Biochemist: The target is Rof, a transcriptional antiterminator from Pseudomonadota.

Target sequence: MTEPLNQDPYSPIACARYSEYEVAILHRQKLHLRWHDANVHYDQVVLPLDLKTINHEEFLVIRDSQDETLSIRLDRIQRTEPA

Starting minibinder: NPFTPEEIRIKRREFRRYVLEHYYFEGGRVSPERIEEIMSAFKEVFGDQDPEMERILRDFLEN

In silico complex, binder last:
């Protein structure tokens, strides 16, 4: 018996993009962030709080526009701009 | 012995949290004396292996 193949394997992002998140977290810089998850698309101004790695996947921890904390896998982020 | 890229990112996260704790404990401003203490601790953890983060942290603390 085999498990289904993972059809959304993690793809690491460029180091420059990762560093931009690190700078934004330090400065408490809000970001206009566009991302997807489970075929739902999101487009919000968020506050980046942290970067974390879980099982070799990297996540941006954010506070969203409804003041909820969530983690977004970095390769699901499609666009980032200072807000 | 050089750190791997993954080890650098983990250490960066731990050190960033340490820096922010000092920053907010000091009321959003860190004395020059404390900045040098923090950057000395950075050197003890990273040596010369992460000059990019050293520059980013110093710039943050000084501004």
């Amino acid at each position: 018996m085999t498990e289904p193949l993972n059809q959304d394997p993690y793809s690491p992002i460029a180091c420059a993009r990762y560093s931009e998140y690190e700078v934004a977290i330090l400065h408490r810089q809000k970001l206009h962030l566009r991302w997807h998850d489970a075929n739902v698309h999101y487009d919000q101004v968020v506050l980046p709080l942290d970067l974390k790695t879980i099982n070799h996947e990297e996540f941006l921890v954010i506070r969203d526009s409804q003041d909820e904390t969530l983690s977004i896998r970095l390769d699901r982020i499609q666009r980032t701009e200072p807000a | 012995n050089p750190f791997t890229p993954e080890e650098i990112r983990i250490k960066r996260r731990e050190f960033r949290r340490y820096v922010l704790e000092h920053y907010y404990f000091e009321g959003g401003r860190v004395s020059p004396e404390r900045i040098e203490e923090i950057m000395s601790a950075f050197k003890e953890v990273f040596g010369d292996q992460d000059p990019e983060m050293e520059r980013i942290l110093r710039d943050f603390l000084e501004n």

Structural biologist: All structures here, and all gains or losses in binding, are computed rather than measured.

Biochemist: The first mutant carries E52->K and L57->H in binder helix 3. E52 hydrogen-bonds to target S19, and L57 rests against target L26. Is it predicted to be a poorer binder than our template, the starting design?

Structural biologist: Yes, far poorer in the prediction. No reliable bound structure emerges. Reversing a charge and making a hydrophobic contact polar could each hurt, but their effects cannot be separated.

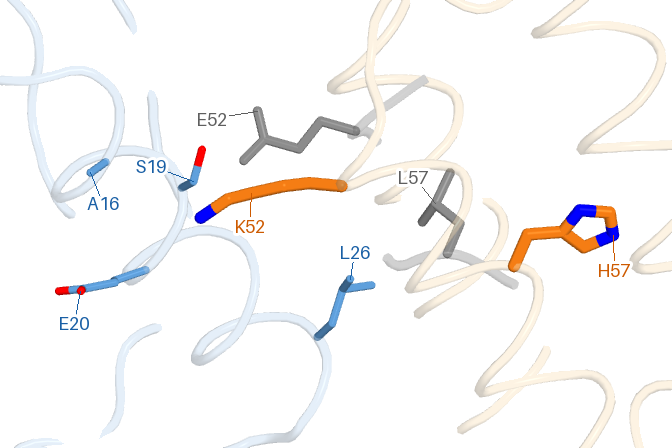
E52->K and L57->H overlaid on the template's pose near target S19, E20 and L26, with old side chains gray, new ones orange and target residues blue. Only one of the repeated predictions is pictured each time, with dashes for its possible hydrogen bonds; a bond that most other predictions lack is treated as absent in the text.

Biochemist: In helix 1, binder L20 also touches target L26. Is L20->W expected to bind more tightly or more loosely?

Structural biologist: Much more loosely, as modelled. The tryptophan lies against target R28 instead, and binder L57 loses L26 too. The large ring probably cannot fit where leucine does.

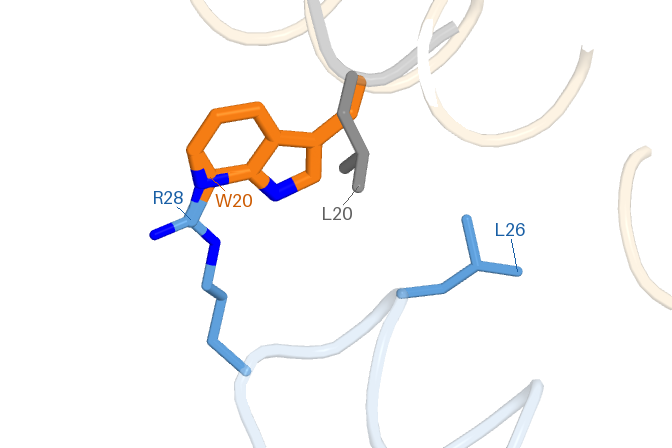
L20->W with target L26 and R28.

Biochemist: Binder I56, in helix 3, sits against target V23. How do you rate I56->R?

Structural biologist: Very harmful to predicted binding. Arginine still reaches V23 and adds a salt bridge to target E20, but binder L57 comes off target L26. The charge pair apparently cannot make up for disturbed hydrophobic packing.

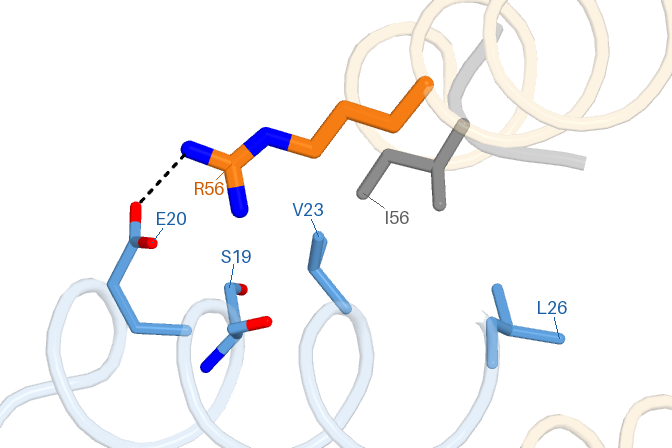
I56->R with target S19, E20, V23 and L26.

Biochemist: Further along that helix, F60 covers target L26 and H27. Should F60->T be avoided?

Structural biologist: Yes, computed binding drops sharply. Threonine touches both residues, and binder R17 gains a salt bridge to target D50, but so small a side chain probably buries much less surface than the ring.

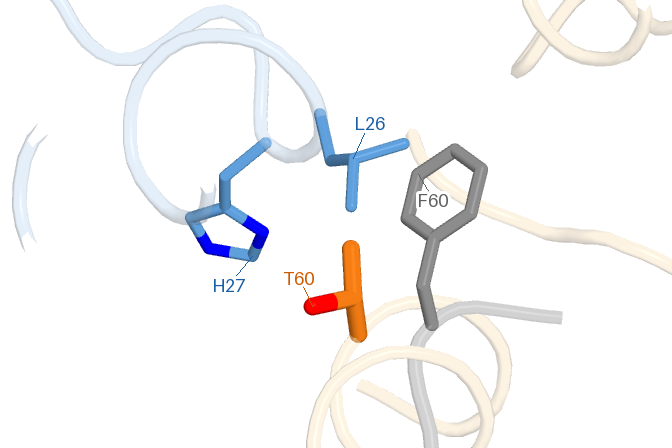
F60->T with target L26 and H27.

Biochemist: In binder helix 1, E6 grazes target T53 and H56, while R12 lies along target E22 and forms a salt bridge with it. Do E6->S and R12->N together make the modelled binder less effective?

Structural biologist: Yes, it is predicted to be far less effective, and its placement becomes uncertain. Losing the charge pair with E22 is a plausible cause, though the substitution at position 6 may contribute.

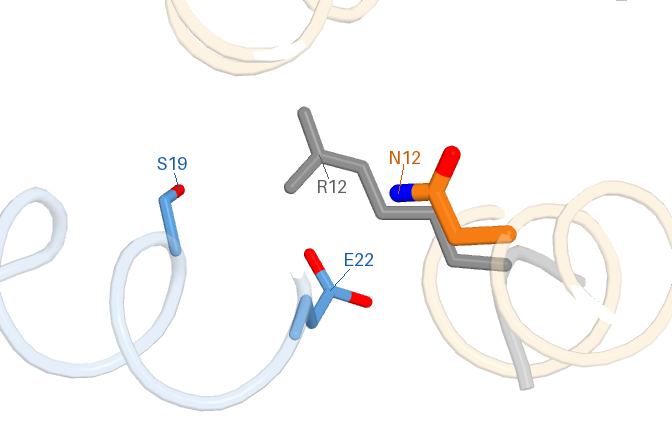
R12->N with target S19 and E22.

Biochemist: Binder R13, in helix 1, forms a salt bridge with target D50 and a hydrogen bond to the backbone of target L51. Is R13->Y a poorer binder in the prediction?

Structural biologist: Yes, predicted binding is far poorer. There is no dependable pose to inspect, but tyrosine lacks the positive charge and multiple hydrogen-bond donors that seem to suit this site.

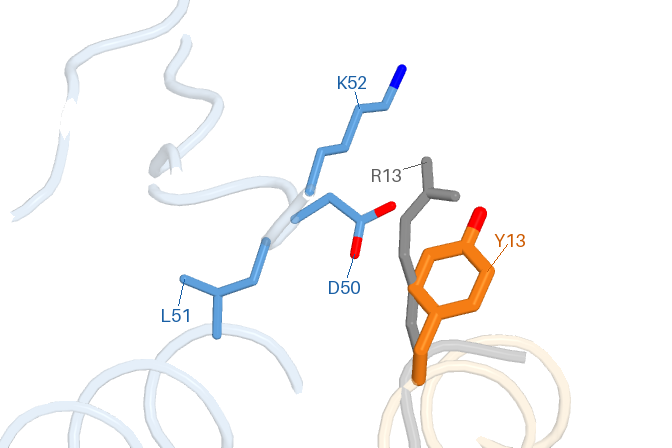
R13->Y with target D50, L51 and K52.

Biochemist: Binder I38, in helix 2, has no consistent contact with Rof. Does I38->L tighten or loosen computed binding?

Structural biologist: Neither; it is expected to bind about as well. Leucine also stays off the target, and this conservative exchange seems tolerated. The template keeps isoleucine.

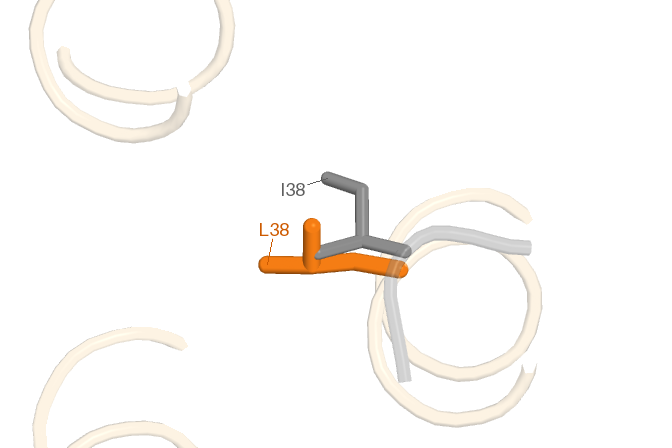
I38->L, with no target residue near enough to draw.

Biochemist: Back in helix 1, R9 leans on target Y18 and pairs with target E58. Binder R16 forms salt bridges with target E22 and D50 and touches target I25 and L26. How do you rate R9->E with R16->M?

Structural biologist: Most likely very harmful, by the prediction. The complex has no well-defined arrangement. Both positive charges disappear, and the new glutamate may repel E58, but neither substitution can be blamed alone.

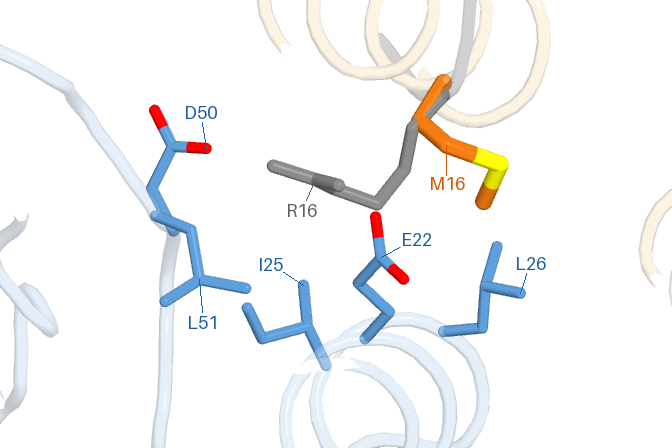
R16->M overlaid on the template's pose near target E22, I25, L26 and D50.

Biochemist: Take that same arginine between target E22 and D50 by itself. Should R16->L be avoided?

Structural biologist: Yes, modelled binding falls steeply. Leucine contacts target E22 and L26 but forms no salt bridge. Binder R13 gains packing against target L51, and binder R17 pairs with D50, yet these apparently cannot offset putting a nonpolar group beside the acids.

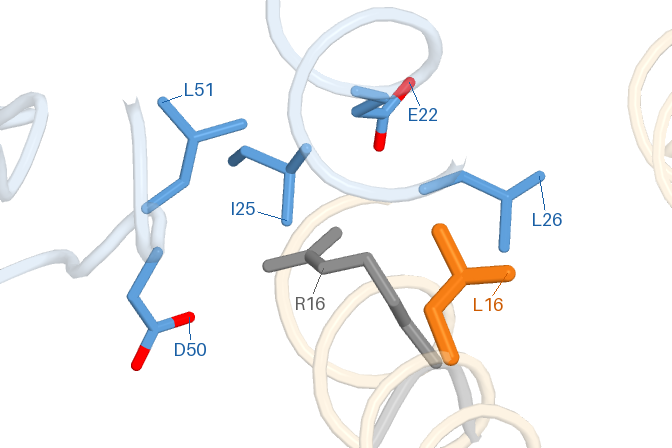
R16->L with target E22, I25, L26 and D50.

Biochemist: Another mutant combines R16->M at that site with Y18->F. The binder's Y18, also in helix 1, makes no lasting target contact. Is predicted binding less effective?

Structural biologist: Yes, far less effective in the prediction, with no trustworthy pose. Methionine cannot replace arginine's polar bonds, which may explain it, although the lost tyrosine hydroxyl could matter too.

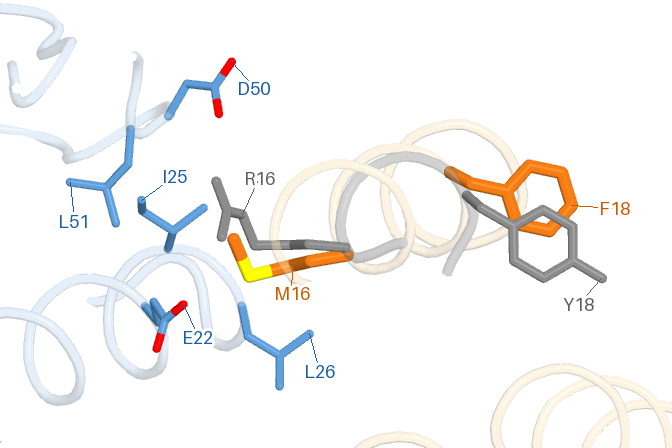
R16->M and Y18->F with target E22, I25, L26 and D50.

Biochemist: Return to binder F60, over target L26 and H27. Is F60->E computed to be a poorer binder than the template?

Structural biologist: Yes, far poorer as computed. It finds no convincing position on Rof. A carboxylate is presumably costly to bury against leucine.

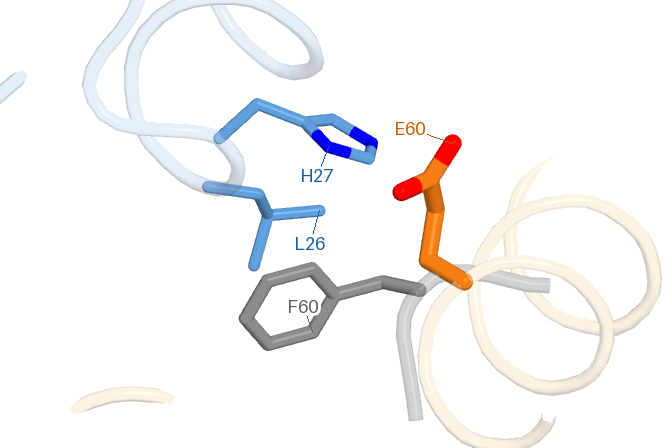
F60->E overlaid on the template's pose near target L26 and H27.

Biochemist: R16->Q again replaces the arginine bridging target E22 and D50. Is the expected binding tighter or looser?

Structural biologist: Neither; predicted binding is about the same, so the template stays. Glutamine lies against E22 and hydrogen-bonds to it. Binder E6 now touches target T53 and H56, hydrogen-bonding to the latter, while binder R13 loses its bond to the target L51 backbone. Set beside the leucine and methionine mutants, this suggests that a polar partner for E22 matters more here than charge itself.

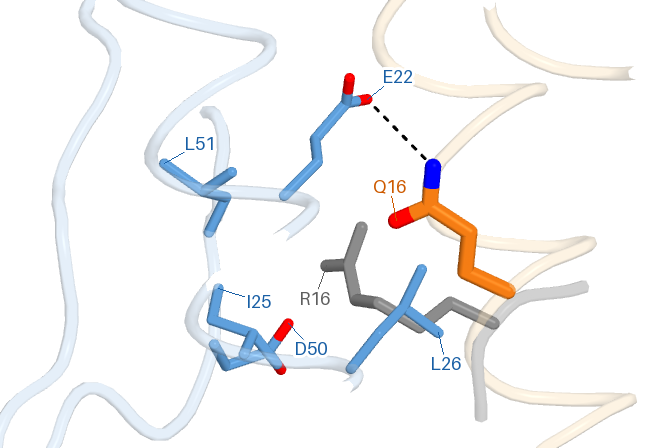
R16->Q with target E22, I25, L26 and D50.

Biochemist: How do you rate F60->L, replacing the ring on target L26 and H27?

Structural biologist: Harmful in the prediction, though less so than threonine or glutamate. Leucine keeps both contacts and adds target V23. Binder R17 pairs with target D50 and the binder's L20 backbone hydrogen-bonds to target R28, but binder L57 loses L26. Leucine's hydrophobic bulk seems to replace the ring only partly.

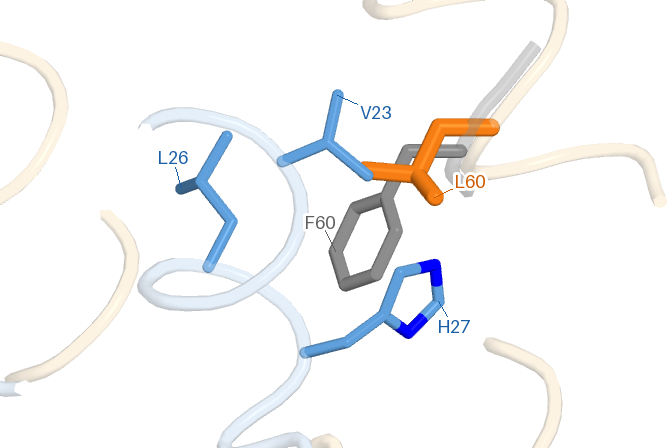
F60->L near target V23, L26 and H27, with the template overlaid on the mutant's pose.

Biochemist: Binder F25, in helix 1, has no stable contact with Rof. Should F25->S be avoided?

Structural biologist: No, it boosts predicted binding, and this mutant becomes the template. Serine does not engage the target either, though binder E6 gains a hydrogen bond to target H56. The local contacts do not explain the improvement.

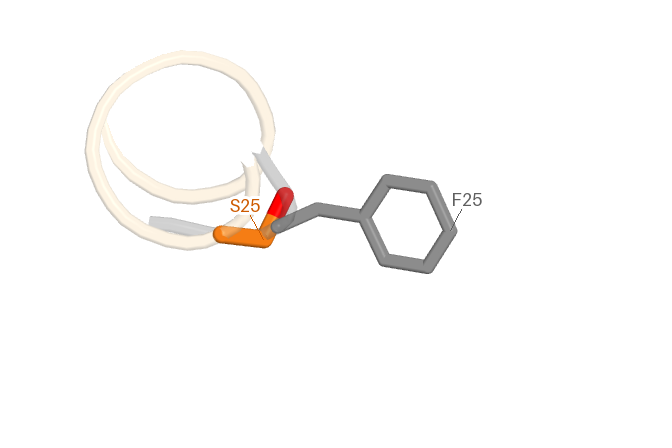
F25->S, with no target residue near enough to draw.

Biochemist: Next come P2->I, in a binder loop, and P5->Q, in helix 1. Neither proline regularly touches Rof. Does the pair make modelled binding less effective?

Structural biologist: No, it is predicted to be more effective, and both join S25 in the template. I2 stays clear of the target, and Q5 only brushes target C15, which explains little. Removing prolines might let the start of the helix settle differently, but neither substitution can take the credit alone.

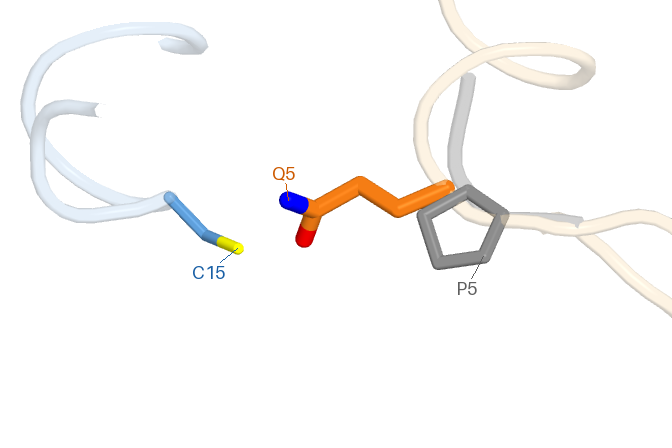
P5->Q with target C15.

Biochemist: Binder M53, in helix 3, rests on target E22. Is M53->F predicted to be a poorer binder than this template?

Structural biologist: No, a better one by the prediction, and it is kept. Phenylalanine still contacts E22. Binder I10 now meets target T53 and binder I56 meets target S19, while binder R9 loses packing against target E58. The rigid ring may seat both helices more snugly.

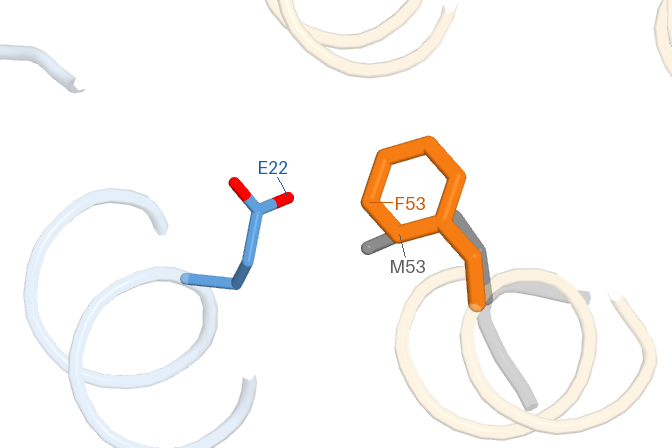
M53->F with target E22.

Biochemist: Which design ranks best overall?

Structural biologist: The one carrying P2->I, P5->Q, F25->S and M53->F. It is predicted to bind far better than the start, with a confidently modelled interface.

Its sequence: NIFTQEEIRIKRREFRRYVLEHYYSEGGRVSPERIEEIMSAFKEVFGDQDPEFERILRDFLEN

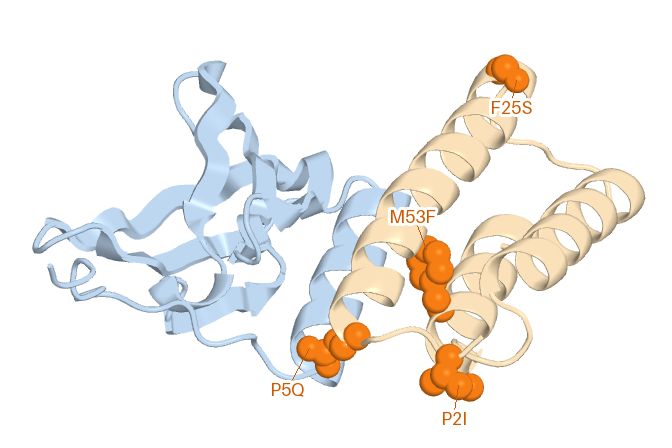
The whole final complex, with Rof pale blue, the binder pale orange and side chains that differ from the start as orange spheres.

Biochemist: What does Rof want from a binder?

Structural biologist: The predictions favor a positively charged face on helix 1, with binder R9 at target E58, R12 at target S19 and E22, and R13 at target D50 and the L51 backbone. Binder position 16 appears to need a hydrogen-bond donor for E22, either arginine or glutamine.

They also favor closely fitted hydrophobic side chains. Binder L20, L57 and an aromatic F60 surround target L26, with binder I56 on target V23 and binder Y24 on target R28. Phenylalanine is preferred to methionine at binder position 53. Outside the main contacts, serine at 25 and the pairing of I2 with Q5 help for less certain reasons.

The predictions argue against a nonpolar residue at binder position 16, tyrosine at 13, tryptophan at 20, arginine at 56, and a smaller or charged side chain at 60. The substitutions at 6, 9, 12, 52 and 57 also fare badly, but appear only in pairs, so their individual costs are unknown.